User: What chemical problem does a binder face on this target, a putative pyridoxamine 5'-phosphate oxidase domain-containing protein from Candidatus Marsarchaeota group 2?

Reply: The site spans helix, strand and loop, mixing oily side chains with polar and charged groups. A binder has to cover the former without leaving the latter stripped of water and unpaired. All structures and outcomes here are computed, not measured.

User: The target sequence is: MAQKWKYAETFTPPAPVVKAKLCGQSVNLLVDTGFSGGVLIPFWMFERMSLLSYLTPDEYYAVMADTRKIRLYTATGVLTLGSKKHTVNTHSSPYIDKKIVGRDFLKRFLLTLNGPKSQLIVNYPTTNHEAVVSSFRL

The starting nanobody, numbered sequentially rather than by an antibody scheme, is: EVQLQESGGGLVQAGGSLRLSCAASGSVPELFAAGWYRQAPGKQREVVAVIAKGVPPYYVDSVKGRFTISRDNAKNTVYLQMNSLKPEDTAVYYCNVKYYSDGIYSEWGKGTLVTVSS

Predicted structure:
């Protein structure tokens, strides 16, 4: 089932934003294909969601405008799109104050950025292949 | 399995300092994260400081500038240097470590009491 949103007018020009719940709390996440991780949030949210208790050893970085690489705290979070829950690598650092969703999560979907209609569409792929892989149990 | 022993707690006057230590023993894999948590009577346990490989340390706002988390990988030990202690810092302090083996594991110490008198 597809999820559709109008682009968010809080940006100039308006931008594709995913409206979801992260760990049960509503969030608006800018689509950022330049970010390699899953979901990046400000550190106060990361702490409030108790994500410091779910840290993983995964290495993710954000590249700052001055080309500095900042290694991110990474934890397993849950992102709800409509009625469906997805585990997602959730990241933060005290140096970053952004709410974005990146390629580690976006790669799971067919994304349409319809500029003329200012519309973001997130489609689940039609996937007998994905269903078989996901349901494989030994 | 990793076993943790905290030490360095005690009674101290406000404005004083303590250094907590958390020694990991057993077959200790490389720790990818460690932290200090505290629990005051009648309150929920809260994060105080977290250190992870290659990531700047996290501190809760109430301890920033006063507390410093560090680790000595050769000794498998995590430290919390607590300066300018306040009565509000009175709590049982717990060490937590996270490591990877055949999965992700999280181990807790038994706690060490810190009492700050006014």
């Amino acid at each position: 089932m597809a999820q559709k949103w109008k682009y968010a007018e809080t940006f100039t020009p308006p931008a594709p934003v995913v409206k979801a719940k992260l760990c049960g709390q509503s969030v608006n996440l800018l689509v950022d294909t330049g970010f390699s991780g899953g979901v990046l949030i400000p550190f106060w949210m990361f702490e409030r969601m108790s994500l410091l208790s779910y840290l993983t050893p995964d290495e993710y970085y954000a590249v700052m405008a001055d080309t500095r690489k900042i290694r991110l705290y990474t934890a397993t979070g849950v992102l709800t799109l409509g009625s469906k829950k997805h585990t997602v690598n959730t990241h933060s650092s005290p140096y970053i104050d952004k709410k974005i969703v990146g390629r580690d999560f976006l790669k799971r979907f067919l994304l349409t950025l319809n500029g003329p209609k200012s519309q973001l569409i997130v489609n689940y792929p039609t996937t007998n292949h994905e269903a078989v892989v996901s349901s494989f149990r030994l | 399995e990793v076993q943790l022993q905290e030490s360095g707690g005690g009674l101290v006057q406000a404005g004083g300092s303590l250094r907590l230590s958390c020694a990991a023993s057993g077959s200790v894999p490389e720790l990818f994260a460690a932290g200090w948590y505290r629990q005051a009577p009648g309150k929920q346990r809260e994060v105080v400081a977290v250190i992870a490989k290659g990531v700047p340390p996290y501190y809760v706002d109430s301890v920033k500038g006063r507390f410093t988390i560090s680790r000595d990988n050769a000794k498998n030990t995590v430290y919390l240097q607590m300066n300018s202690l306040k009565p509000e810092d009175t709590a049982v302090y717990y060490c937590n470590v996270k490591y990877y083996s055949d999965g992700i594991y999280s181990e807790w110490g038994k706690g060490t009491l810190v009492t700050v008198s006014s």

It has no reliable docked pose. Does F32Y/V55L/S106D, spanning all three CDRs, improve complementarity?

Reply: Yes, predicted binding improves greatly, and this variant becomes the incumbent, the design to beat. Binder Y32 hydrogen-bonds to the backbone of target L55 and rests against target L55, T56 and P57. Binder L55 lies against target R71, L72 and Y73, while D106 makes no lasting contact. The new hydroxyl and larger aliphatic group may both help, but the changes arrive together, so none can claim the credit.

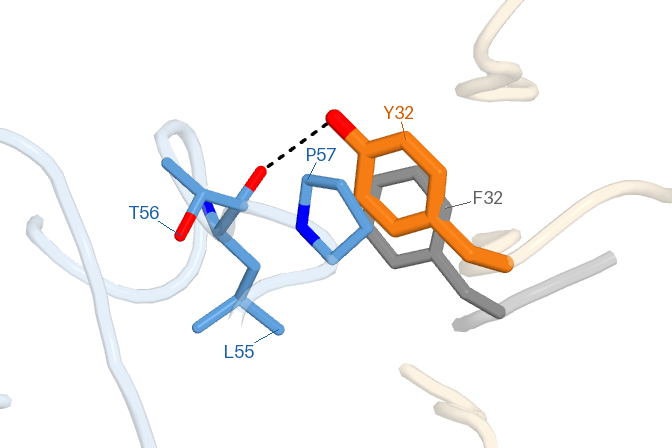
F32Y beside target L55, T56 and P57, with the old side chain gray, the new one orange and target residues blue. Throughout, dashed lines are the polar contacts of just the one model drawn; the text follows the consensus of the predictions, so the two can differ.

User: Binder K98, in CDR3, hydrogen-bonds to the backbone of target S53. What does K98Y do to affinity?

Reply: It sharply reduces predicted affinity, and no dependable pose remains. A rigid ring probably cannot place a donor where the flexible lysine does.

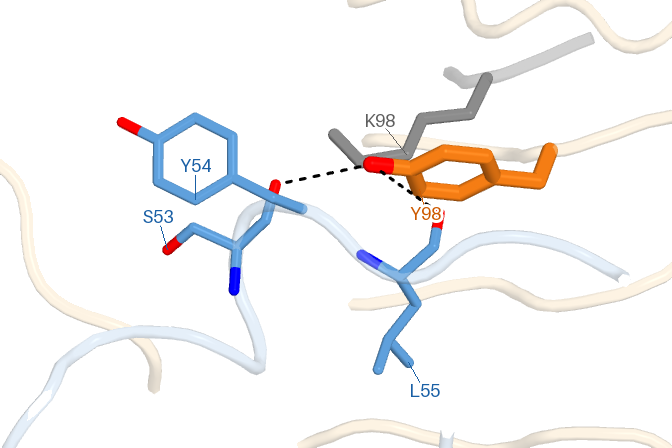
K98Y with target S53, Y54 and L55.

User: Binder Y32, in CDR1, bonds to target L55's backbone and covers that loop. Would Y32H leave binding unaffected?

Reply: No, predicted binding drops steeply, and the docking becomes uncertain. Histidine is shorter and may be unable to reach the backbone while covering the loop.

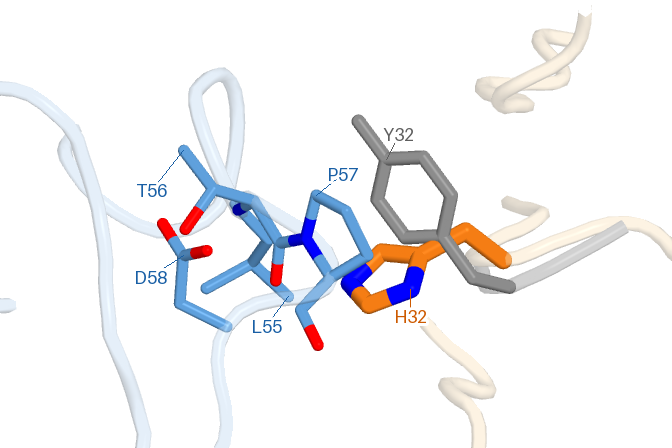
Y32H laid onto the incumbent's pose, with target L55, T56, P57 and D58.

User: Binder Y58, in CDR2, sits against target F43, E47 and L52 and hydrogen-bonds to E47. Does Y58E improve the fit?

Reply: No, modelled binding is far worse, with no trustworthy pose. Glutamate removes the ring and would put negative charge near target E47, both likely costs.

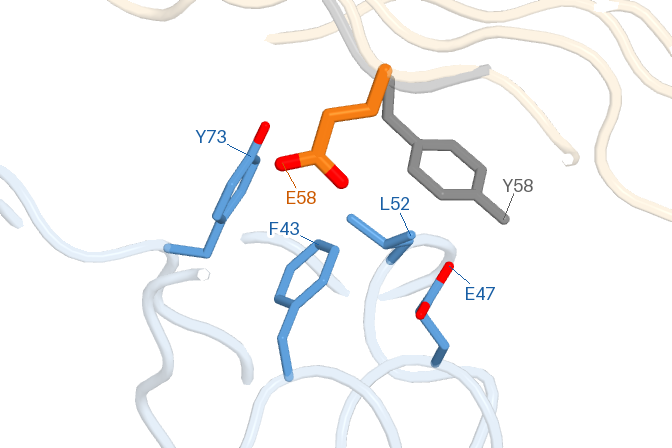
Y58E laid onto the incumbent's pose, with target F43, E47, L52 and Y73.

User: Binder A34, in CDR1, has no persistent target contact. How does A34M affect affinity?

Reply: Predicted affinity falls heavily, and the model cannot place the binder reliably. The contacts don't explain this, though methionine might crowd the nanobody's own residues.

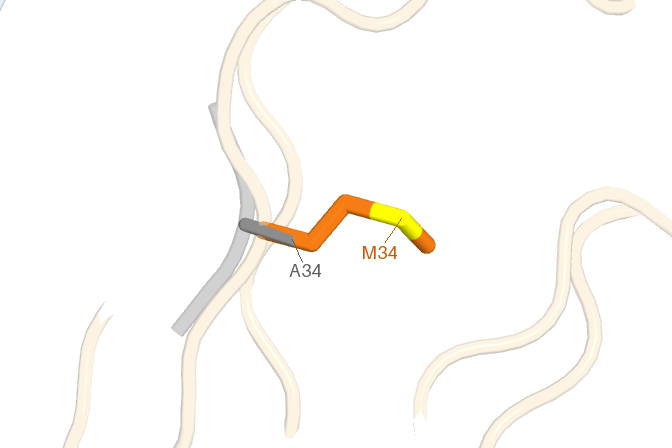
A34M laid onto the incumbent's pose, with no target residue near enough to draw.

User: Binder L55, in CDR2, nestles against target R71, L72 and Y73. Is binding indifferent to L55Y?

Reply: No, it is predicted to drop a long way, leaving no settled pose. Tyrosine may be too long and flat for a spot that accommodates leucine.

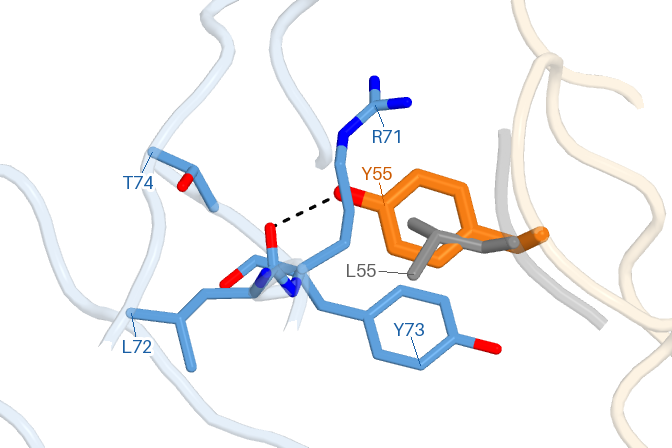
L55Y with target R71, L72, Y73 and T74.

User: Binder K53, in CDR2, makes a backbone hydrogen bond to target R71. Does K53E make a better match?

Reply: No, computed binding worsens. The backbone bond survives, binder Y37 gains a bond to target L52's backbone, and binder K98 gains packing against target S53. These contacts don't account for the decline, although the charge reversal may contribute.

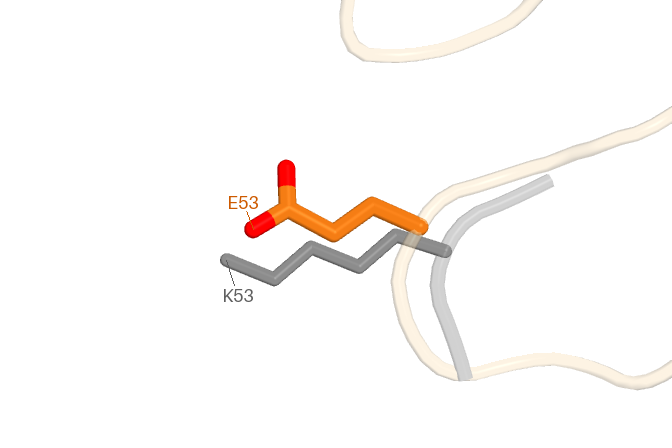
K53E, with no target residue near enough to draw.

User: Back at binder Y32, on the target loop from L55 to P57, what does Y32W do to affinity?

Reply: It cuts predicted affinity severely, and the pose is no longer credible. Tryptophan is bulkier and holds its donor elsewhere. With histidine also losing, the loop seems to need tyrosine's particular geometry.

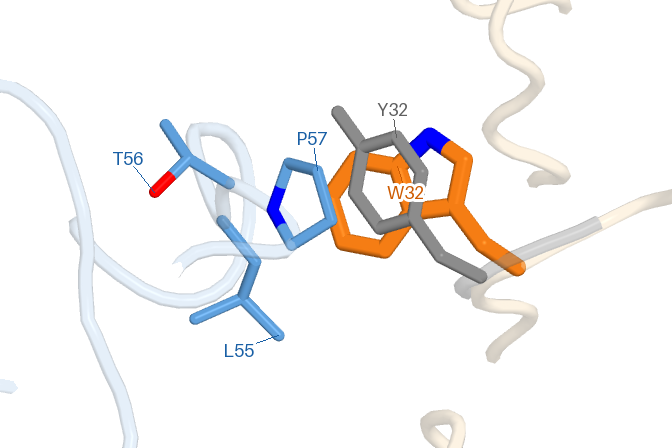
Y32W with target L55, T56 and P57.

User: Would Y58L, replacing the binder ring that meets target F43, E47 and L52, leave binding as it is?

Reply: No, predicted binding drops. Binder L58 meets target F43, Y73 and P94, while binder V47 now touches target E47 and L52, and binder V50 touches target L52. Leucine seems to preserve some oily packing, unlike glutamate, but cannot hydrogen-bond to E47.

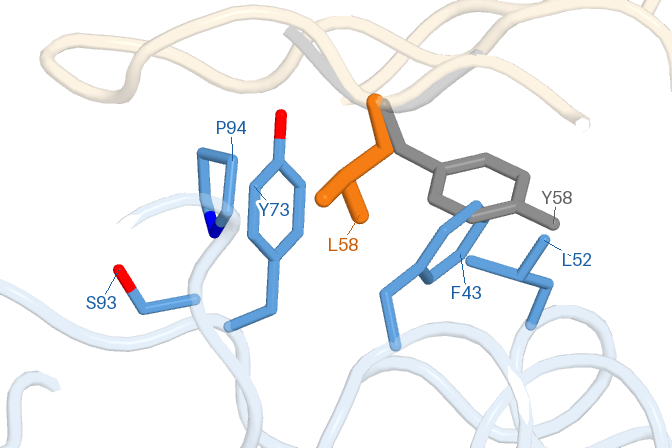
Y58L with the old binder laid onto the new pose, showing target F43, L52, Y73, S93 and P94.

User: Binder I104, in CDR3, leans on target T56 and P57. Does I104L improve complementarity?

Reply: No, predicted binding is much worse, with no convincing pose. The two residues are isomers, so shape or backbone preference may matter, but the contacts offer no clear explanation.

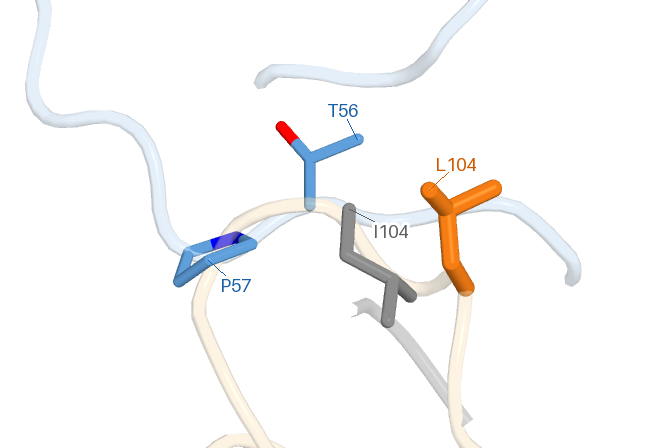
I104L laid onto the incumbent's pose, with target T56 and P57.

User: What happens to affinity with K53Y, at the binder position whose backbone bonds to target R71?

Reply: Predicted affinity plunges, and the docking turns unreliable. Tyrosine could make the same backbone bond, so this and K53E suggest that lysine's charge or flexibility matters too.

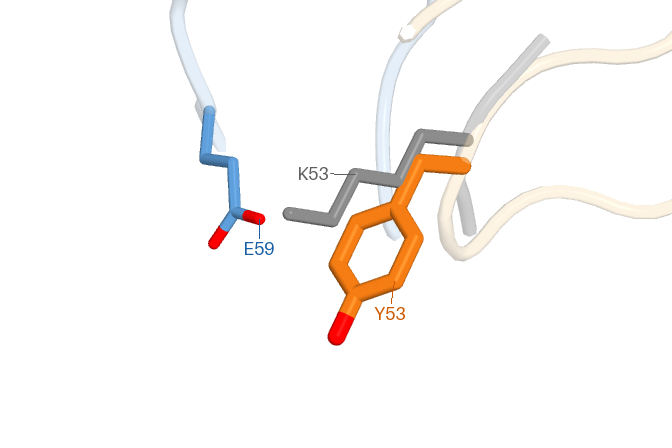
K53Y with target E59.

User: Binder Y100, in CDR3, only grazes target P57. Is it true that Y100K makes no difference?

Reply: No, predicted binding rises, and this variant is the new incumbent. K100 also just skims target P57, so direct contacts don't explain the gain. Lysine may simply suit a position at the interface's edge better.

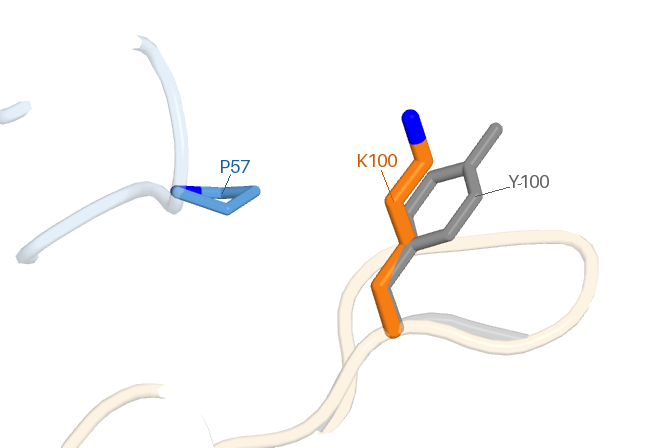
Y100K with target P57.

User: Binder G54 brushes target R71, binder L55 lies along target R71 to Y73, and binder Y58 meets target F43, E47 and L52. Does G54D/L55N/Y58L improve the fit?

Reply: No, modelled binding worsens greatly, and no firm pose emerges. Y58L was already unfavorable alone. Losing glycine's flexibility and putting a polar amide in leucine's place could add to that, but their shares can't be separated.

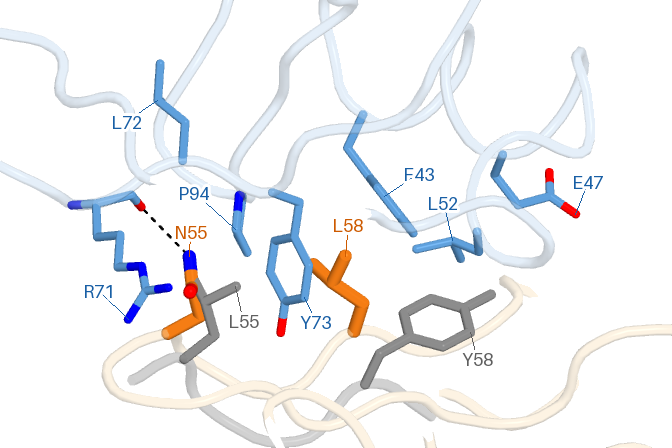
Y58L and L55N with target F43, E47, L52, R71, L72, Y73 and P94.

User: Binder A33, in CDR1, lightly touches target L55. What does A33S do to affinity?

Reply: It lowers predicted affinity substantially. The pose shifts, and S33 has no stable target contact. Binder Y32 and K98 lose their bonds to the target backbone, and binder L55 leaves target L72. Perhaps the added hydroxyl is poorly accommodated and unsettles its neighbors.

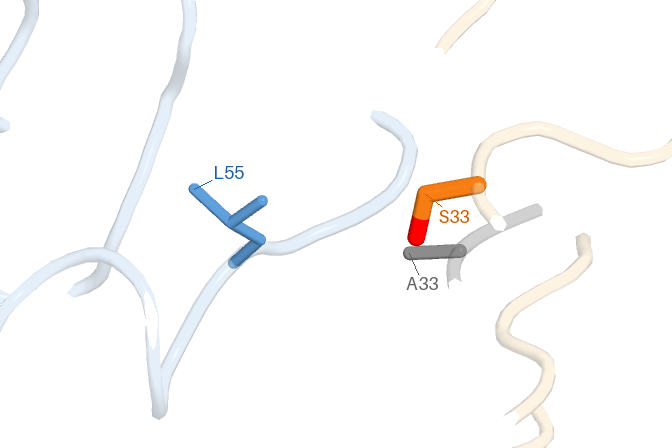
A33S with target L55.

User: Binder P57, in CDR2, makes only glancing contact with target Y73. Would P57L leave binding unchanged?

Reply: No, computed binding rises, so this variant takes over as incumbent. Binder L57 has the same faint contact, which leaves the gain unexplained. Removing proline's constraint might let CDR2 settle more comfortably.

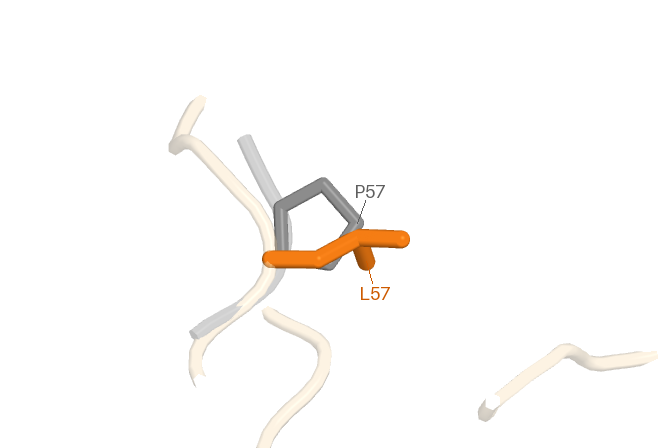
P57L, with no target residue near enough to draw.

User: Binder K98 bonds to target S53's backbone and now also presses against target L55. Does K98L improve complementarity?

Reply: No, predicted binding is far poorer, without a dependable pose. Leucine offers carbon for packing but no side-chain donor. Together with K98Y, this suggests the position needs an amine on a long, flexible chain.

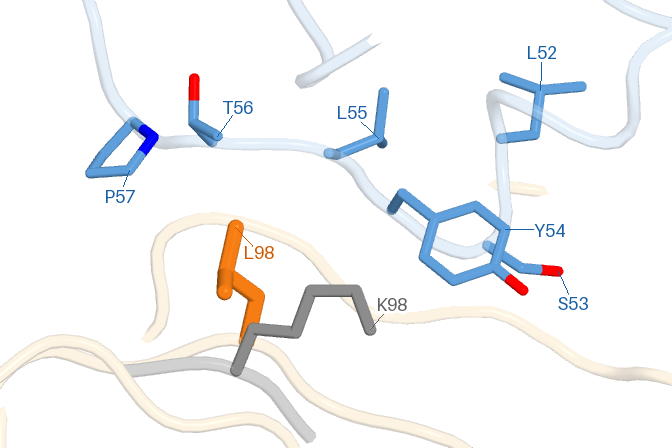
K98L with target L52, S53, Y54, L55, T56 and P57.

User: Binder P56 rests on target Y73 and bonds to it through the backbone, binder Y58 meets target F43, E47 and L52, and binder I104 touches target P57. What does P56I/Y58I/I104V do to affinity?

Reply: It reduces predicted affinity drastically, and the placement becomes uncertain. Losing Y58's ring and hydroxyl is a plausible cause, given the earlier variants there, but no change is isolated.

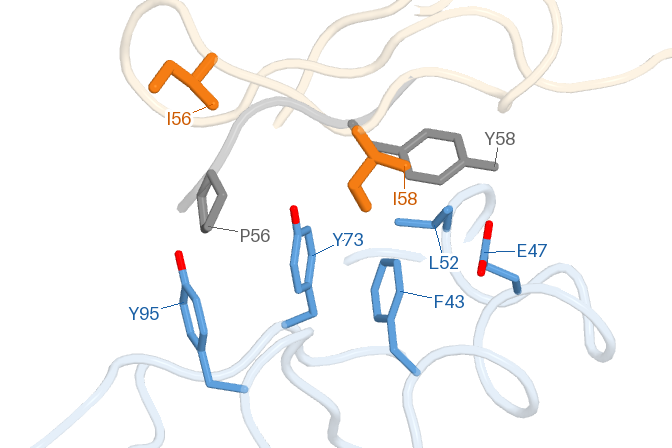
Y58I and P56I laid onto the incumbent's pose, with target F43, E47, L52, Y73 and Y95.

User: Is binding unaffected by I104W, which enlarges the binder side chain lying on target P57?

Reply: Yes, predicted binding is essentially unaffected, and the incumbent stays. W104 spreads over target T56, P57 and D58, while binder Y32 loses its packing against target L55, so gain and loss may cancel. Since tryptophan is tolerated and leucine is not, size alone doesn't govern this position.

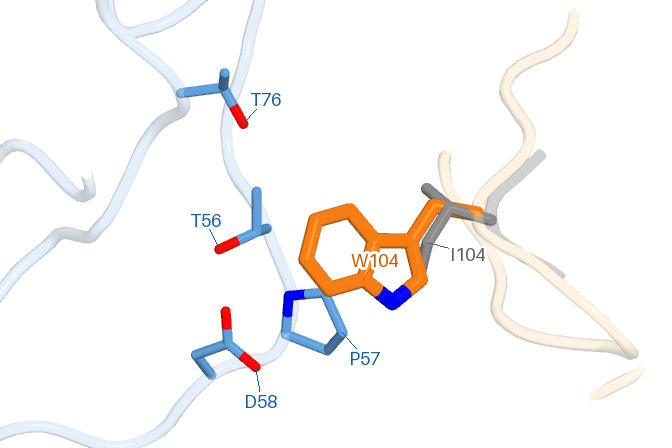
I104W with target T56, P57, D58 and T76.

User: Which design comes out best overall?

Reply: The one carrying F32Y/V55L/P57L/Y100K/S106D. It is predicted to bind far better than the start, with moderate confidence in the modelled interface.

Its sequence is: EVQLQESGGGLVQAGGSLRLSCAASGSVPELYAAGWYRQAPGKQREVVAVIAKGLPLYYVDSVKGRFTISRDNAKNTVYLQMNSLKPEDTAVYYCNVKYKSDGIYDEWGKGTLVTVSS

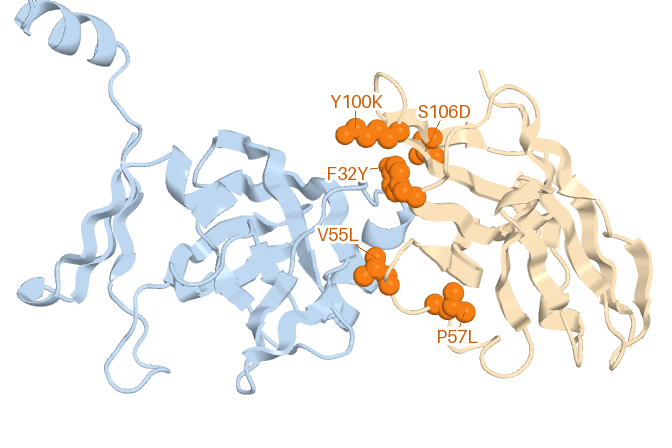
The final complex, with the target pale blue, the binder pale orange and side chains that differ from the start as orange spheres.

User: So what does this target want from a binder?

Reply: The predictions favor hydrogen bonds to the target's backbone, surrounded by well-fitted packing. Along the target loop from S53 to P57, that means tyrosine at binder 32 and lysine at 98, supported by framework Y37 and by isoleucine or tryptophan at 104. The target strand at R71 and Y73 takes backbone bonds from binder K53 and P56, with leucine at binder 55 lying alongside. The helical patch of target F43, E47 and L52 favors tyrosine at binder 58, which offers both a ring and a donor.

At the edges, the predictions prefer leucine to proline at binder 57 and lysine to tyrosine at 100, for unclear reasons. They favor keeping alanine at binder 33 and 34, and avoiding glutamate at 53 or 58, tyrosine at 53, 55 or 98, other rings at 32, and leucine at 58, 98 or 104.